The target was a manganese superoxide dismutase from Acinetobacter baylyi, an enzyme that clears superoxide radicals.

Target sequence: EFKQAPLPYATNALQPAIDQQTMEIHYGKHHKAYVDNLNAQIKTYPELDKTDLIQLQKQISKYNTAVRNNGGGHFNHTFFWESLAATNKTGQPSPALVKQITQDFGSLDAFKQKFNEAASGRFGSGWAWLIVTPNGKLAVTSTPNQDNPLMDLSETKGTPLLGLDVWEHAYYLKYQNRRADYIKAFWSVVNWNKVNERYNEAIKK

Its binding site centred on Trp167, Glu168 and His169. Nearby lay His30 and Tyr34, a polar patch around Asn69 and Asn145, a loop from Arg122 to Ser125, and Tyr172.

The binder was a helical, 84-residue minibinder that began as: QRRRKMNTEEVIEAVLEAAKKIVEKEPDIELYEIKDLMNQNLLLYEDDLKLTDKEQYRLVRRIVKEYLKRNGEPESKADVIQPE

This is the structural model for those sequences.
Amino acid sequence: EFKQAPLPYATNALQPAIDQQTMEIHYGKHHKAYVDNLNAQIKTYPELDKTDLIQLQKQISKYNTAVRNNGGGHFNHTFFWESLAATNKTGQPSPALVKQITQDFGSLDAFKQKFNEAASGRFGSGWAWLIVTPNGKLAVTSTPNQDNPLMDLSETKGTPLLGLDVWEHAYYLKYQNRRADYIKAFWSVVNWNKVNERYNEAIKK
Amino acid sequence: QRRRKMNTEEVIEAVLEAAKKIVEKEPDIELYEIKDLMNQNLLLYEDDLKLTDKEQYRLVRRIVKEYLKRNGEPESKADVIQPE
């Protein structure tokens, strides 16, 4: 059975970038519902009771739409909470990551601009991602709904390093229709320590 | 597994009925949350409707407008909750 891990920080820890009420609803209602709905699918697919969440993404085409959407939702939100940290706990991109970003995007600022474009340009609800592609290069992409780059059905596949939720429930209480302001604020709460760790793991393959 | 595919109008009604039940239990729910729920429920009908991202976006907006109309609210509120 799938479990909802505790938030790594208090619900007010990401202020002012993400308000406390948003965190309470986003984690306590939206993420919880994805977990509950995914666990409800164990009656249809008993093997899910012992299935690793990351492996589920890679095999998602085997399952119905409820598993895809709720399994994706559970993975994406778990990944998202770990991608964030209070401003005094974010760290910085490592020299190795900065080198790779510079090679693949031209500069850290050019990377951030491309990421912002992906996040703001996603029609409707979805996610923006920094990924490591199979050839070892970094890329920026976006996915609809609760899809993610680990999914075998994804048009752009890769190992995610950073994700940003652009569903309205992620930002609307503080930012209303100003998604761009949310995206700008997001950079102050990126957990670079985690992104560095993810990058190091991704290139070992 | 054989089940008659629902057309667009049938899917709209199913999504509206699901939203109505949730609003009855959470009467203070804000419109942006109702829209998110409608979007999530619409995904359950992926086998009935093969929608592009833009088509899904437009259909959710259409469903929100119908919801507002049925509740005596201005349909223009559907436009206010769109990203810039």
């Amino acid at each position: 059975e799938f479990k909802q891990a505790p938030l790594p920080y208090a619900t007010n820890a990401l202020q002012p970038a993400i308000d406390q009420q948003t965190m309470e609803i986003h984690y306590g209602k939206h993420h919880k519902a994805y977990v509950d709905n995914l666990n409800a699918q164990i009656k249809t697919y008993p093997e899910l009771d012992k299935t690793d969440l990351i492996q589920l993404q890679k095999q998602i085409s085997k399952y119905n739409t409820a598993v895809r959407n709720n399994g994706g939702g559970h993975f994406n939100h778990t990944f998202f909470w770990e991608s964030l940290a209070a401003t005094n706990k974010t760290g910085q991109p490592s020299p190795a990551l900065v080198k790779q970003i510079t090679q693949d995007f031209g500069s850290l600022d050019a990377f951030k601009q491309k990421f912002n474009e992906a996040a703001s340009g996603r029609f409707g609800s979805g996610w923006a991602w920094l990924i490591v592609t199979p050839n070892g290069k970094l890329a920026v992409t976006s996915t609809p709904n609760q899809d993610n780059p680990l999914m075998d059905l994804s048009e752009t596949k890769g190992t995610p390093l950073l994700g940003l939720d652009v569903w309205e429930h992620a930002y609307y209480l503080k930012y209303q229709n100003r998604r761009a302001d949310y995206i700008k604020a997001f950079w102050s709460v990126v957990n670079w320590n985690k992104v560095n760790e993810r990058y190091n793991e991704a290139i070992k393959k | 597994q054989r089940r008659r595919k629902m057309n667009t109008e049938e899917v709209i009604e199913a999504v509206l009925e699901a939203a109505k039940k949730i609003v009855e239990k959470e009467p203070d729910i804000e419109l942006y949350e109702i829209k998110d729920l409608m979007n999530q429920n619409l995904l359950l009908y992926e086998d009935d409707l093969k929608l592009t991202d833009k088509e899904q976006y437009r259909l959710v907006r259409r469903i929100v407008k119908e919801y507002l109309k049925r509740n005596g609210e201005p349909e223009s509120k559907a436009d206010v909750i769109q990203p810039e």

All structures and effects described here were computed predictions, unverified by experiment. Each mutant carried swaps in the binder and was compared with the running best from which it was made.

## Mutant 1: position 40

The sequence containing glutamine 40 to glutamate was predicted to bind more tightly and became the running best. Both side chains rested against target Tyr34 and Trp167, but glutamate also hydrogen-bonded to Tyr34, probably because a carboxylate is a stronger acceptor than an amide.

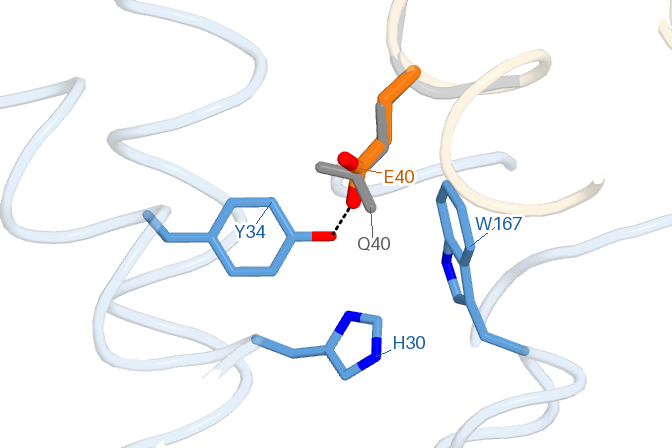
Glutamine 40 (gray) to glutamate (orange), with target His30, Tyr34 and Trp167 (blue). Here and below, any dashes link polar atoms that lie close in one sampled model; the discussion ignores those that don't recur across predictions.

## Mutant 2: position 82

Following the glutamine 82 to valine swap, modelled binding was essentially unaltered, and glutamine stayed. Neither residue made steady contact with the target from this loop.

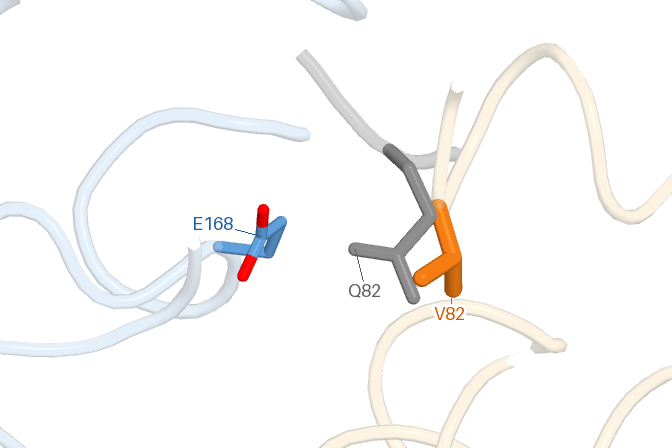
Glutamine 82 to valine, with target Glu168.

## Mutant 3: positions 36 and 54

As a result of aspartate 36 to lysine and lysine 54 to tyrosine, predicted affinity fell sharply, and both were discarded. Binder Asp36 had hydrogen-bonded to the side chain and backbone of target His169, while binder Lys54 lay against target Phe123. The mutant could not be placed reliably. Charge reversal plausibly broke those hydrogen bonds, but neither swap was tested alone.

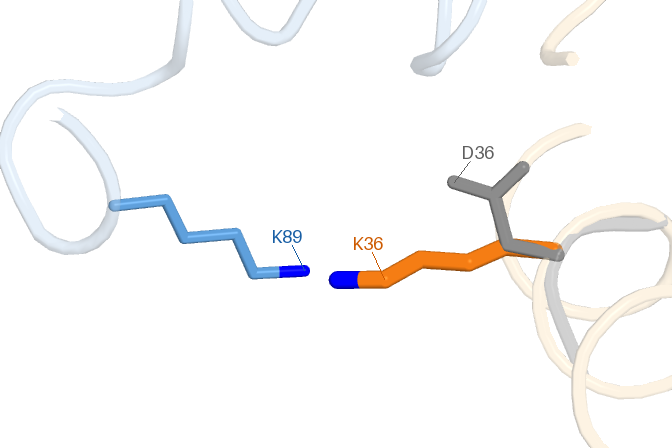
Aspartate 36 to lysine, with target Lys89 and the old binder overlaid on the new pose.

## Mutant 4: position 39

The asparagine 39 to histidine mutant was modelled as an improved binder and became the running best. Histidine kept asparagine's hydrogen bond to target Asn145 and its packing against Trp167, and added contact with target Ser125. Its polar ring apparently filled more space without giving up the bond.

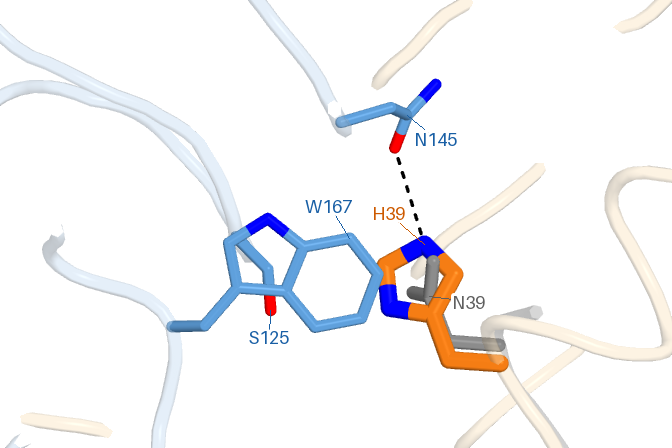
Asparagine 39 to histidine, with target Ser125, Asn145 and Trp167.

## Mutant 5: position 43

The sequence containing leucine 43 to histidine was predicted to bind more loosely and was dropped. Leucine had nestled against target Asn69, Asn145 and Trp167. Histidine hydrogen-bonded to both asparagines but left the tryptophan. The new bonds may not have repaid the cost of stripping water from a polar ring.

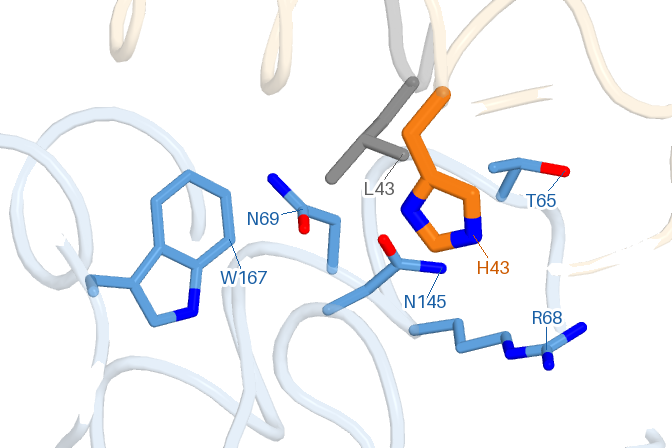
Leucine 43 to histidine, with target Asn69, Asn145 and Trp167.

## Mutant 6: position 83

Following proline 83 to aspartate, computed binding was about the same, so proline remained. Proline had touched target Arg179, whereas aspartate found no lasting partner, suggesting that this contact mattered little.

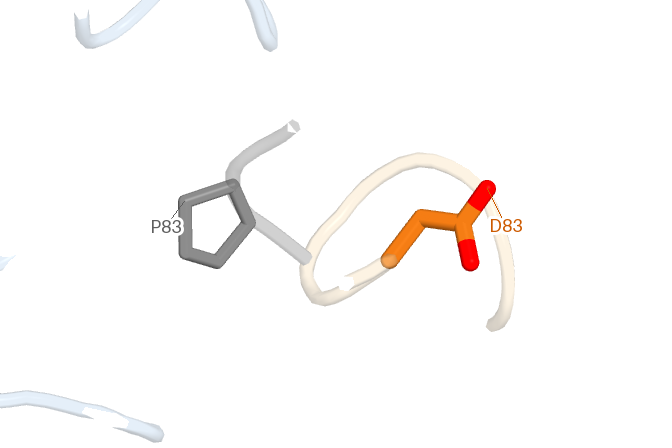
Proline 83 to aspartate, with the old binder overlaid on the new pose and no target residue close enough to draw.

## Mutant 7: positions 36 and 57

With aspartate 36 to tyrosine and tyrosine 57 to alanine, predicted affinity decreased greatly, and the pair was rejected. Binder Tyr36 still lay against target Trp167 and His169 but lacked aspartate's hydrogen bonds to His169 and the Glu168 backbone. Binder Ala57 only grazed target Gly124, losing tyrosine's packing on target Phe123 and its hydrogen bond to Glu168. Either loss could have been responsible.

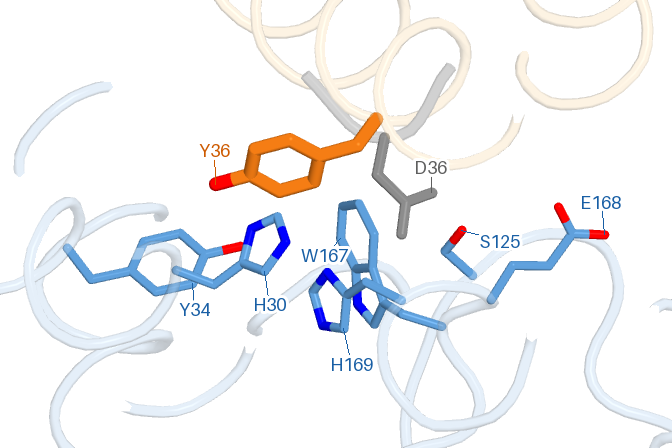
Aspartate 36 to tyrosine, with target His30, Trp167, Glu168 and His169.

## Mutant 8: position 39

The histidine 39 to phenylalanine mutant was modelled as a severely compromised binder, so histidine stayed. Phenylalanine still met target Ser125 and Trp167 but could not hydrogen-bond to Asn145. Ring shape alone seemed insufficient without the polar nitrogens.

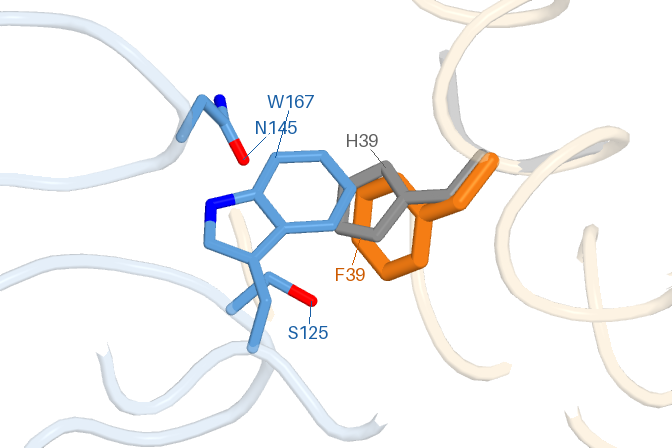
Histidine 39 to phenylalanine, with target Ser125, Asn145 and Trp167.

## Mutant 9: position 57

The sequence containing tyrosine 57 to histidine was predicted to bind more loosely and was set aside. Histidine retained contact with target Phe123 but lost tyrosine's packing on Gly124 and hydrogen bond to Glu168. The smaller ring probably could not span this surface.

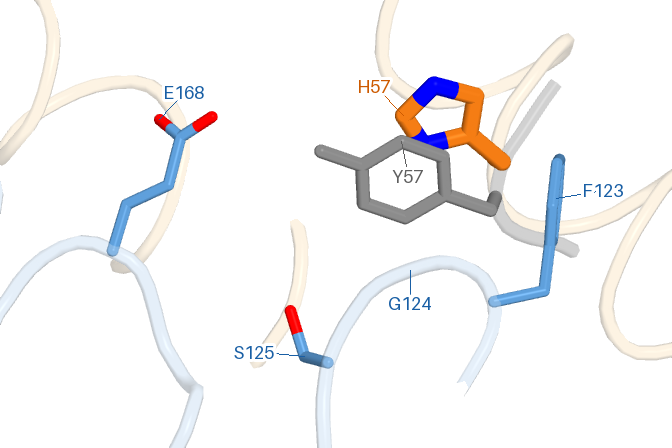
Tyrosine 57 to histidine, with target Phe123, Gly124 and Glu168.

## Mutant 10: positions 39 and 54

Following histidine 39 to methionine and lysine 54 to isoleucine, modelled binding was reduced, and neither was kept. Isoleucine touched target Phe123 as lysine had. Methionine held on to target Trp167 but lost Ser125 and the Asn145 hydrogen bond, making it a plausible but unproven cause.

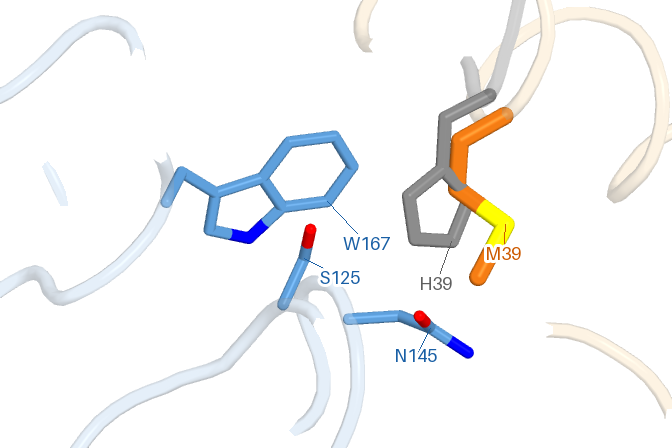
Histidine 39 to methionine, with target Ser125, Asn145 and Trp167.

## Mutant 11: position 46

After glutamate 46 to glycine, predicted affinity held, and the running best stood. Glutamate had only brushed target Thr65, Arg68, Asn69 and Asn145, so although glycine made no steady contact, there was apparently little to lose.

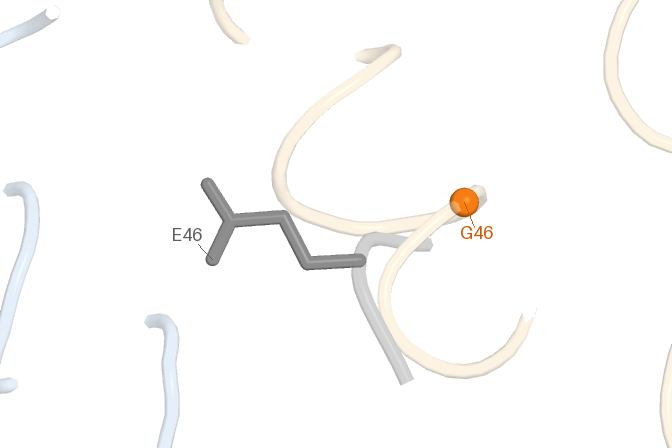
Glutamate 46 to glycine, with the old binder overlaid on the new pose and no target residue close enough to draw.

## Mutant 12: position 81

The isoleucine 81 to methionine mutant was modelled as a slightly improved binder and became the running best. Isoleucine had leaned on target Glu168, whereas methionine settled against target Tyr172. The aromatic ring was perhaps a better partner for a nonpolar side chain.

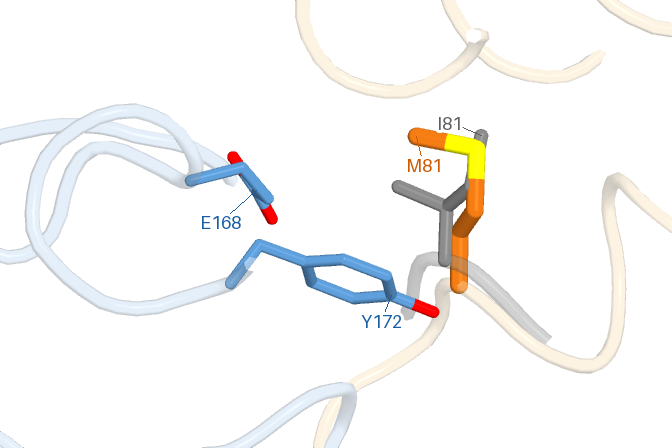
Isoleucine 81 to methionine, with target Glu168 and Tyr172.

## Mutant 13: position 81

The sequence containing methionine 81 to leucine was predicted to bind about as tightly, and methionine remained. Both pressed against target Tyr172, which seemed to accept either hydrophobic shape.

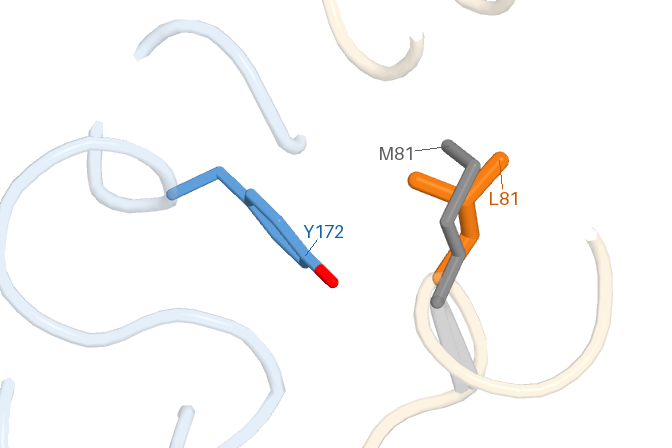
Methionine 81 to leucine, with target Tyr172.

## Mutant 14: positions 46 and 80

Following glutamate 46 to glutamine and valine 80 to glutamate, computed binding was enhanced, and both entered the running best. Binder Gln46 replaced glancing contacts with a hydrogen bond to target Asn69, a natural pairing because amides both donate and accept. Binder Glu80 lost valine's backbone hydrogen bond to target Tyr172 and only skimmed Tyr172 and Asn177. Since the swaps came together, neither could be credited alone.

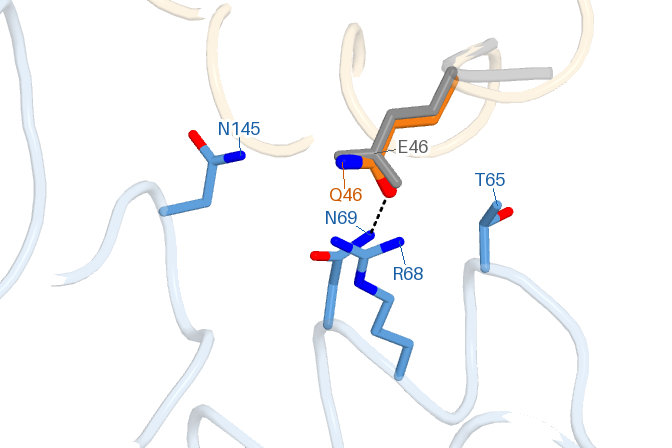
Glutamate 46 to glutamine, with target Thr65, Arg68, Asn69 and Asn145.

## Mutant 15: position 35

As a result of lysine 35 to arginine, predicted affinity decreased slightly, so lysine stayed. Both formed a salt bridge with target Glu168 and a hydrogen bond to target Ser125. These matching contacts did not explain the difference.

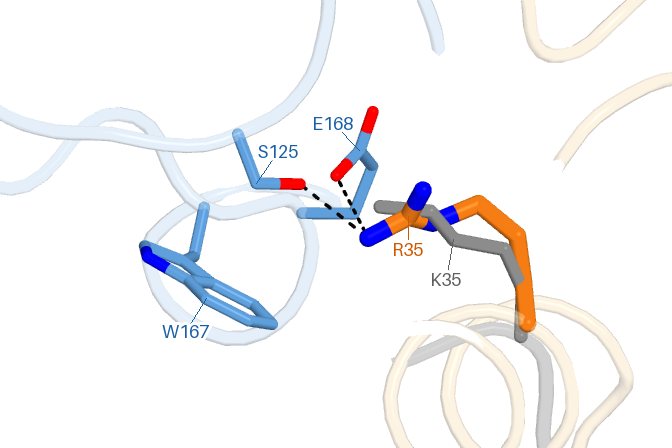
Lysine 35 to arginine, with target Ser125, Trp167 and Glu168.

## Mutant 16: position 33

The glutamate 33 to serine mutant was modelled as a compromised binder and was discarded. Glutamate had packed against target His30 and hydrogen-bonded to it. Serine scarcely reached that ring and was probably too short.

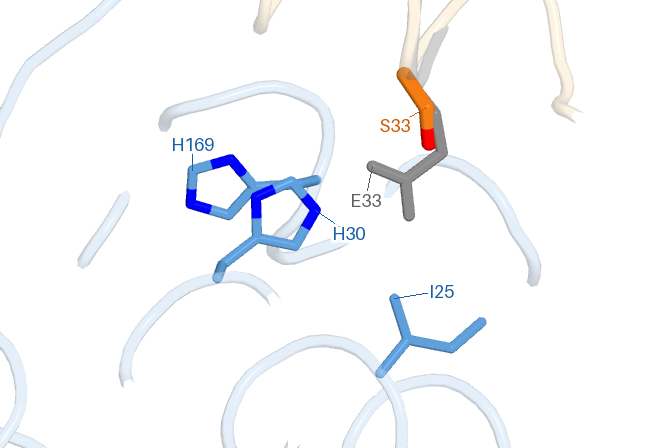
Glutamate 33 to serine, with target Ile25, His30 and His169.

## Mutant 17: positions 40 and 84

The sequence containing glutamate 40 to aspartate and glutamate 84 to glutamine was predicted to bind with similar tightness and was not adopted. Binder Asp40 preserved the hydrogen bond to target Tyr34 and the packing on Tyr34 and Trp167. Binder Gln84 added contact with target Arg178 and kept a backbone hydrogen bond to target Asn177, which needed no particular side chain.

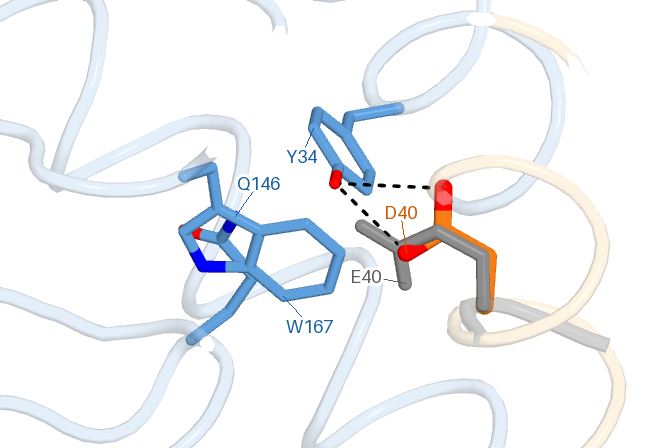
Glutamate 40 to aspartate, with target Tyr34, Gln146 and Trp167.

## What the predictions favored

Mutant 14 was the best overall, with far better predicted binding than the start. It carried glutamine 40 to glutamate, asparagine 39 to histidine, isoleucine 81 to methionine, glutamate 46 to glutamine and valine 80 to glutamate.

Final sequence: QRRRKMNTEEVIEAVLEAAKKIVEKEPDIELYEIKDLMHENLLLYQDDLKLTDKEQYRLVRRIVKEYLKRNGEPESKADEMQPE

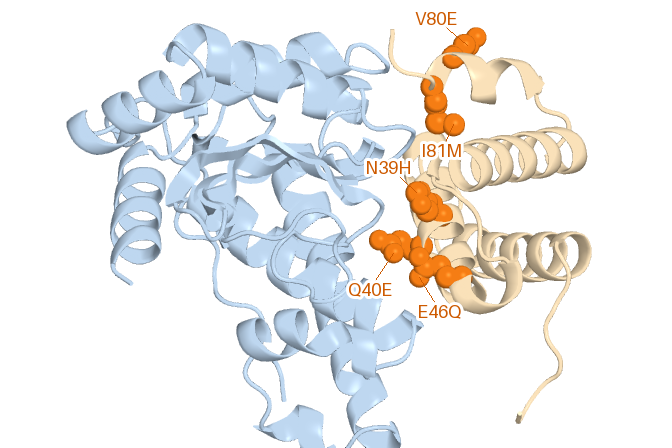
The final complex, with the target pale blue, the binder pale orange and side chains differing from the start as orange spheres.

The binder's second helix carried most of the interface. There the predictions favored side chains that both packed and hydrogen-bonded: glutamate at 33 for target His30, aspartate at 36 for target His169, histidine at 39 for target Asn145, and a carboxylate at 40 for target Tyr34. They also preferred nonpolar leucine at 43 and, narrowly, lysine at 35 opposite target Glu168. Glutamine at 46 was supported only as part of a pair.

Beyond that helix, they favored tyrosine at 57 across target Phe123 and Gly124, and methionine or leucine at 81 against target Tyr172. Binder positions 82 to 84 tolerated the swaps tried. The changes to avoid were shorter side chains at 33 or 57, nonpolar ones at 39, a polar ring at 43 and, judging only from double mutants, a positive or bulky residue at 36.